Researcher: What surface does the binder cover?

Modeller: A mostly helical patch on the anti-sigma B factor antagonist of Solidesulfovibrio carbinolicus, where hydrophobic side chains mix with serines, an arginine, an aspartate and a loop histidine. All structures and binding changes here are computed, with no measurement to confirm them.

Researcher: The target sequence is: MNNTNTAVTIALTGDITHANSSQWHERLLAALHDVKGLVVDAADLRMLSSAGLRMLLLLHRTAASRGQLLALASLPAAARDVMSVTGFLQHFAVYDNVEEAQKVLQAQP

The starting minibinder, 79 residues with two helices, is: EEEEEEEEEFEEEDLKEQLRINMKVMRALKKKIEIIKQSGDDDRELYDRLKKYLQVSEIEYKKLEEELEEEEEEEEEEE

Predicted structure:
């Protein structure tokens, strides 16, 4: 039986800034270890600075290089608007909630 | 010791890249805010969110600049 058939969910919360983006990157990368994919639950995300945007893009590139899936769920309107305006949103699979993201990720072959 | 020097170079390049992305974000936010003002778009919720984000991004830019200057000054003092 494969231990890689699960998509895990990790909450991304608070203000993601240059001061803490590396710690979040390490935490999210650790969550990607030995799993099919990762759902980033952004329901309690208050602020995603440019450092946070870069961290998520690096995370996306790493997941893609490993054949792992990455989804963002429950993005607050503020973060979604900024990602849309800056052109970063198009790089990510985005869902209204964690349940929807998990269904999609687990349905992938 | 060589790994420490390589890590400092990587962190400096990372800070410079963060500054570039932050500047791109600030420019995009300023442009969108101006478009909303000129078009008479009455989406005050969006306008307020973008202005708040711009404020935070400007503070972040200054902090990143200070961190980069501190790393450059430390390198100059190590002769």
């Amino acid at each position: 039986m494969n231990n890689t058939n699960t998509a895990v969910t990790i909450a991304l919360t608070g203000d993601i800034t240059h001061a803490n983006s590396s710690q979040w990157h390490e935490r999210l990368l650790a969550a990607l270890h030995d799993v099919k994919g990762l759902v980033v639950d952004a329901a309690d995300l208050r602020m995603l600075s440019s450092a946070g945007l870069r961290m998520l893009l690096l995370l996306h590139r790493t997941a893609a290089s490993r054949g792992q899936l990455l989804a963002l769920a429950s993005l607050p309107a503020a973060a979604r608007d900024v990602m849309s305006v800056t052109g970063f949103l198009q790089h990510f699979a985005v869902y209204d909630n964690v349940e929807e993201a998990q269904k999609v990720l687990q349905a992938q072959p | 010791e060589e790994e420490e020097e390589e890590e400092e170079e990587f962190e400096e390049e990372d800070l410079k890249e963060q500054l570039r992305i932050n500047m791109k974000v600030m420019r995009a936010l300023k442009k969108k805010i101006e478009i909303i003002k000129q078009s008479g778009d009455d989406d005050r919720e969006l306008y307020d969110r973008l202005k708040k984000y711009l404020q935070v991004s400007e503070i972040e830019y200054k902090k990143l600049e200070e961190e980069l200057e501190e790393e450059e000054e430390e390198e100059e003092e190590e002769e």

What happens to binding with E17D, I21S and N22D?

Modeller: It is predicted to be roughly unchanged, so the parent, our best design so far, stays. The shorter D17 and S21 largely withdraw from target R54, while D22 keeps the hydrogen bond to target S50. The pose shifts, and new bonds from binder Y53 to the target backbone may compensate.

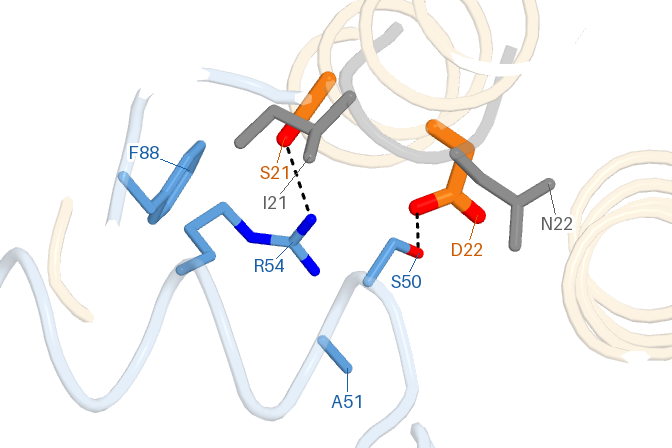
N22D and I21S near target S50, A51, R54 and F88, with old side chains gray, new ones orange and target residues blue. Only one of the repeated predictions is pictured each time, with dashes for its possible hydrogen bonds; the discussion ignores those that don't recur across predictions.

Researcher: Which binds more tightly, the A28R variant or the parent?

Modeller: The variant, by prediction, and it becomes the parent. Alanine only rests against target T86; arginine also hydrogen-bonds to its backbone, plausibly anchoring the first helix. Binder L29 and L50 also settle against target T86 and V85, respectively.

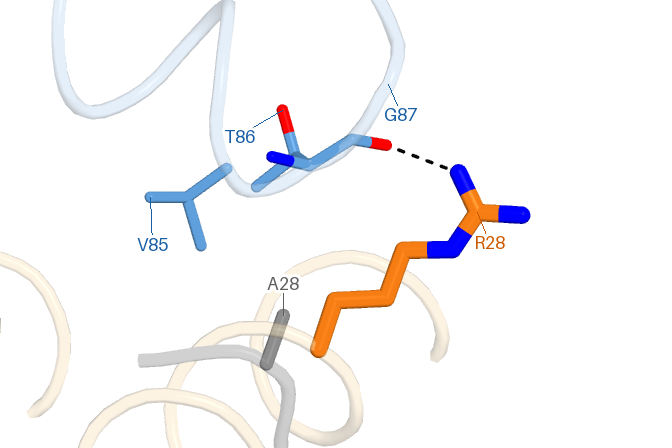
A28R beside target V85, T86 and G87.

Researcher: Does it bind better with L64N?

Modeller: No, it is expected to bind about the same, so leucine stays. Asparagine gives up this second-helix contact with target H18, but a new salt bridge from binder E17 to target R61 may offset that.

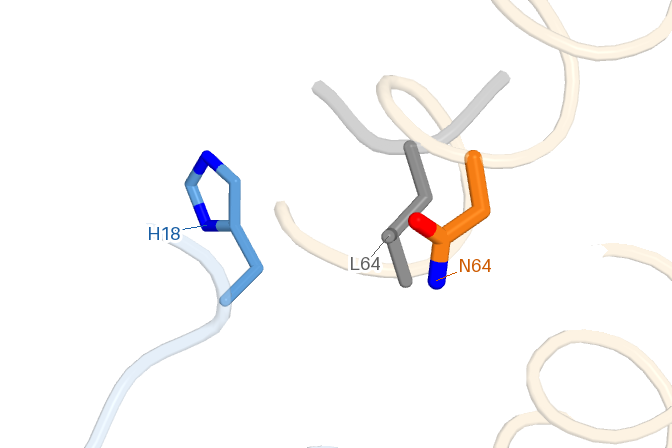
L64N beside target H18.

Researcher: Were the binder to carry D14G, V25Q and L50M, how would it fare?

Modeller: Worse in the prediction, with no reliable pose, so all are dropped. In the parent, V25 nestles against target S50, T86 and F88, L50 meets target V85, and D14 grazes target R54. Polar glutamine may suit that partly hydrophobic spot poorly, and glycine can loosen a helix, but neither effect is isolated.

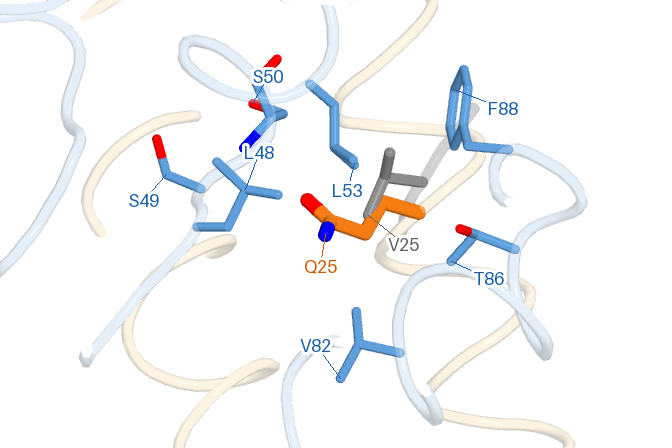
V25Q among target S50, L53, T86 and F88.

Researcher: What is the expected outcome of E60F?

Modeller: Likely impaired binding, so glutamate stays. It only brushes target T17, H18 and S49, yet with phenylalanine the binder cannot be placed confidently. Those light contacts explain little, though an aromatic ring may fit this polar site badly.

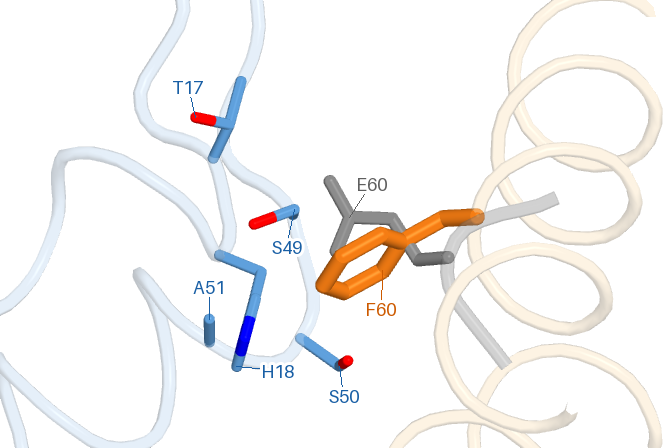
E60F near target T17, H18, S49 and S50.

Researcher: What happens if we go with R28V and E60D?

Modeller: Predicted binding weakens, no dependable pose emerges, and neither edit is kept. Valine cannot make arginine's hydrogen bond to target T86, and aspartate has less reach toward target H18 and S49. Either could be responsible.

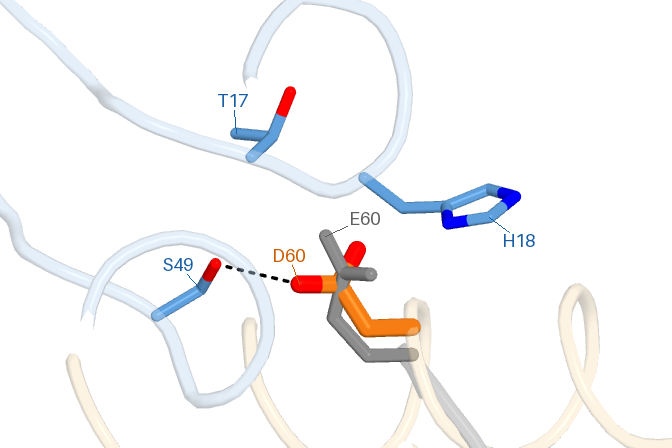
E60D near target T17, H18 and S49.

Researcher: Between Y53Q and the parent, which holds the target more tightly?

Modeller: Neither; they are modelled as equivalent, and tyrosine stays. Glutamine loses the ring's contact with target M47, keeps target V82 and bonds to the backbone of target L48. Binder E60 also engages target S50 and A51, so polar contacts may make up for lost packing.

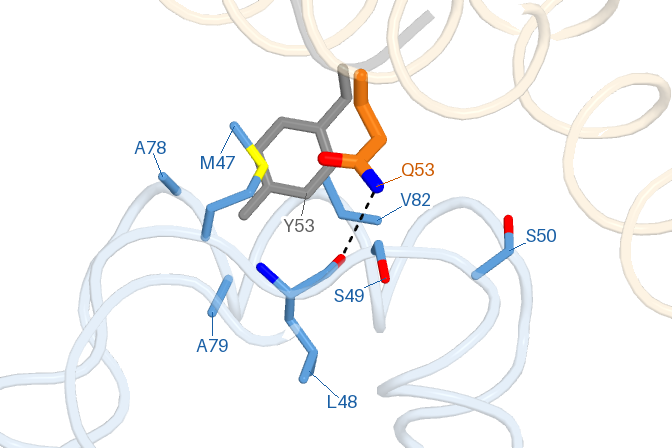
Y53Q among target M47, L48 and V82.

Researcher: Is binding better with N22L and L50R?

Modeller: No, it is predicted to be worse, and both are discarded. L22 still touches target S50 but cannot hydrogen-bond to it. R50 leaves target V85 for a salt bridge with target D81, while binder R49 loses its own bridge there. That looks like moving a charge pair at the cost of other contacts.

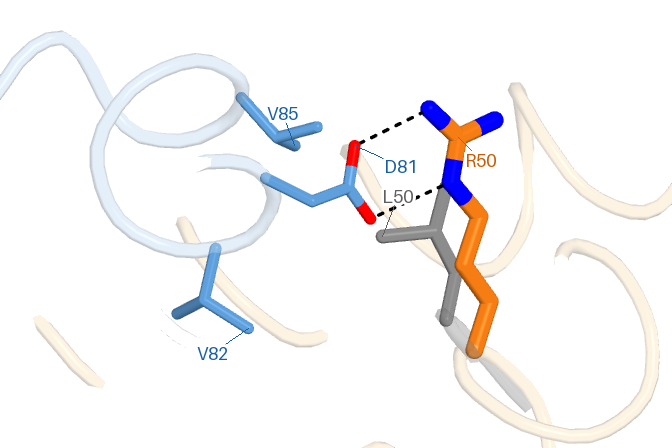
L50R near target D81, V82 and V85.

Researcher: How would a variant with N22S and E67D fare?

Modeller: On par with the parent, by prediction, so it is not adopted. The shorter side chains lose their hydrogen bonds to target S50 and H18, respectively, and only skim them. The contacts do not explain why this costs so little.

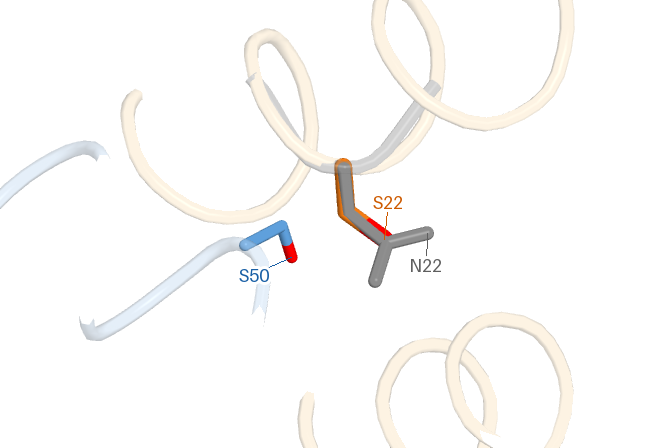
N22S beside target S50.

Researcher: What should we expect from I21V?

Modeller: Improved predicted binding, and valine is carried forward. Isoleucine lies against target R54 and F88, whereas valine keeps only R54. The smaller side chain may let the helices seat better: binder Q18 gains a hydrogen bond to target S50, and binder Y53 gains one to the backbone of target S49.

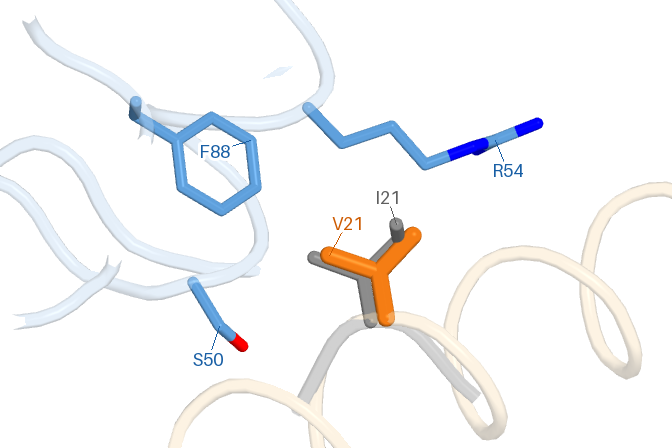
I21V near target S50, R54 and F88.

Researcher: What does V25L do to binding?

Modeller: Modelled binding gets weaker, so valine stays. Leucine adds target L53 and T86 to the existing contacts with target S50 and F88. However, the bonds just gained by binder Q18 and Y53 disappear, and binder L50 leaves target V85. The extra bulk may push its neighbours out of position.

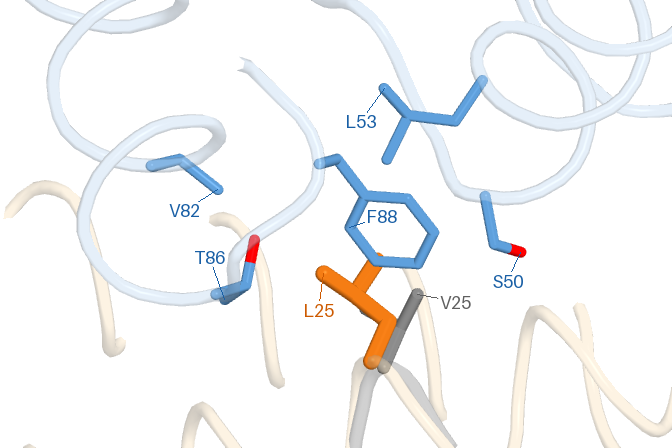
V25L among target S50, L53, T86 and F88.

Researcher: Compare L64I plus E69A with the parent: which binds more tightly?

Modeller: The variant is predicted to, and both edits are kept. Isoleucine leans on target H18 as leucine does, and binder position 69 has no lasting contact either way. Binder Q18, N22 and E60 actually lose hydrogen bonds to target S50, so the contacts leave the gain unexplained.

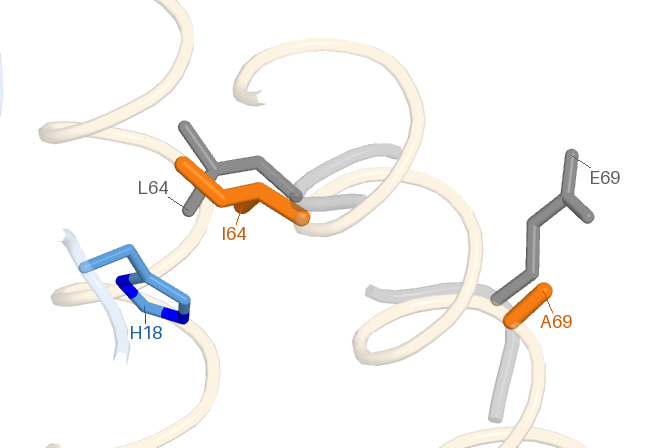
L64I and E69A, shown with target H18.

Researcher: Does E67N help binding?

Modeller: No, the computed binding is worse, so glutamate remains. Its hydrogen bond to target H18 fades to a glancing touch, although binder N22 and E60 regain bonds to target S50. The earlier variant containing E67D loses that H18 bond without penalty, so negative charge may matter more, though the backgrounds differ.

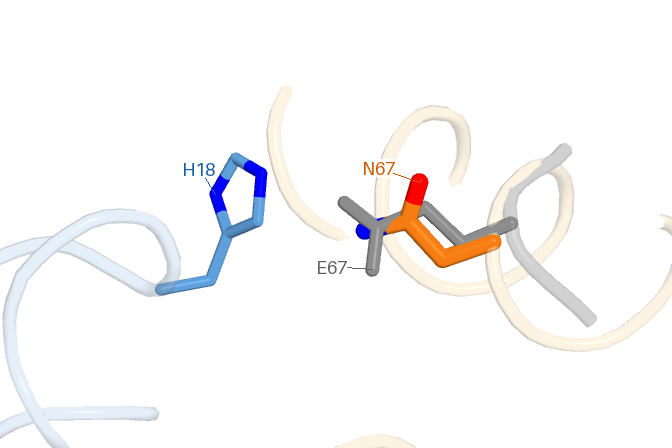
E67N beside target H18.

Researcher: Were it to carry F10N, R49L and S57V, how would it do?

Modeller: Better, in the prediction, and this becomes the parent. L49 trades arginine's salt bridge with target D81 for packing across target A78, D81 and V82, a plausible match for that partly hydrophobic helix. Binder position 10 stays off the interface, and V57 loses serine's faint touch on target S50. No edit can be credited alone.

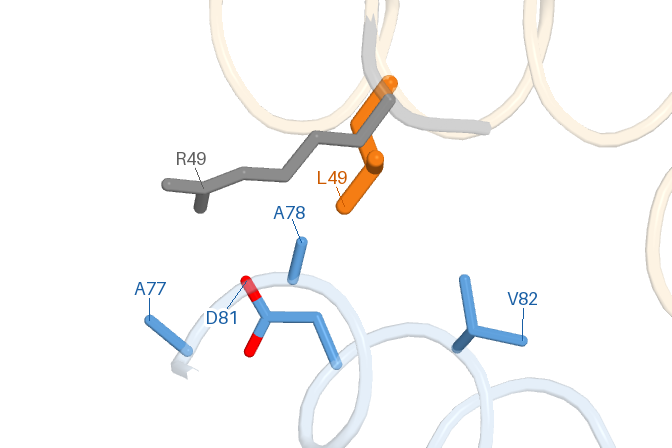
R49L near target A78, D81 and V82.

Researcher: What is the expected result of E11K, E17D and E76A?

Modeller: Likely comparable binding, so the parent stands. D17 keeps the contact with target R54 and adds a salt bridge, perhaps too exposed to water to be worth much. Binder positions 11 and 76 make no stable contact before or after.

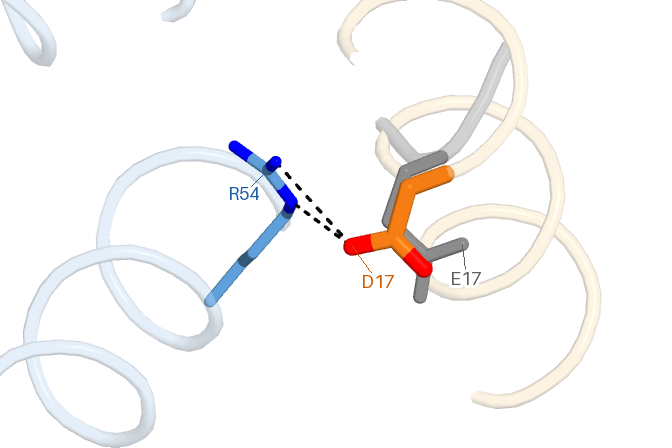
E17D beside target R54.

Researcher: What happens with E60A?

Modeller: Predicted binding gets far weaker, with no trustworthy pose, and the edit is rejected. In this parent, E60 hydrogen-bonds to the side chains of target S49 and S50 and the backbone of target S50 and A51. Its carboxylate probably caps the start of that target helix, which alanine cannot do.

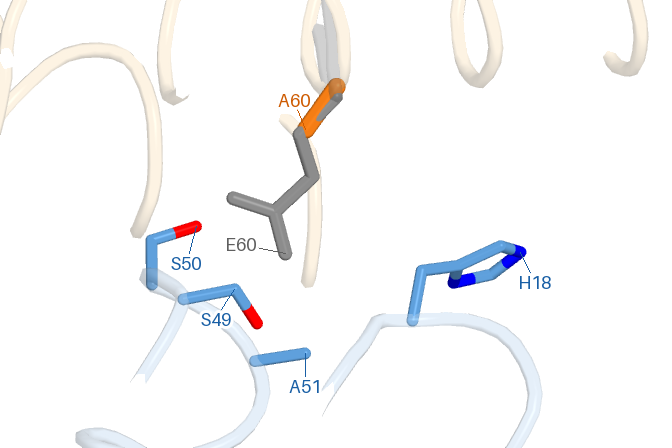
E60A laid onto the parent's pose, near target H18, S49, S50 and A51.

Researcher: Which design is best overall?

Modeller: The one carrying F10N, I21V, A28R, R49L, S57V, L64I and E69A. It has a confidently modelled interface and is predicted to bind far better than the start: EEEEEEEEENEEEDLKEQLRVNMKVMRRLKKKIEIIKQSGDDDRELYDLLKKYLQVVEIEYKKIEEELAEEEEEEEEEE

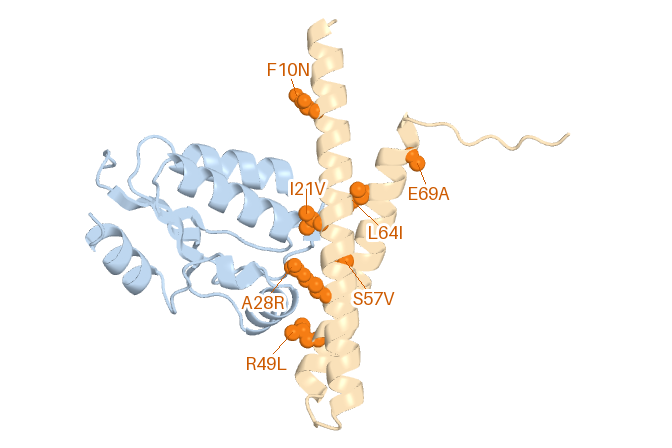
The final complex, target pale blue and binder pale orange, with side chains changed from the start as orange spheres.

Researcher: What does this target want from a binder?

Modeller: On the second helix, the predictions favor E60 facing target S49 to A51, and E67 beside target H18. Binder L49, L50 and Y53 supply packing around target A78, V82 and V85, although glutamine is tolerated at 53. On the first helix, they favor compact valines at 21 and 25, against target R54 and F88, and R28 reaching the backbone of target T86.

They argue against replacing E60, enlarging V25 or putting asparagine at 67. Extra contacts alone are a poor guide, because a side chain that touches more of the target can cost its neighbours their own fit.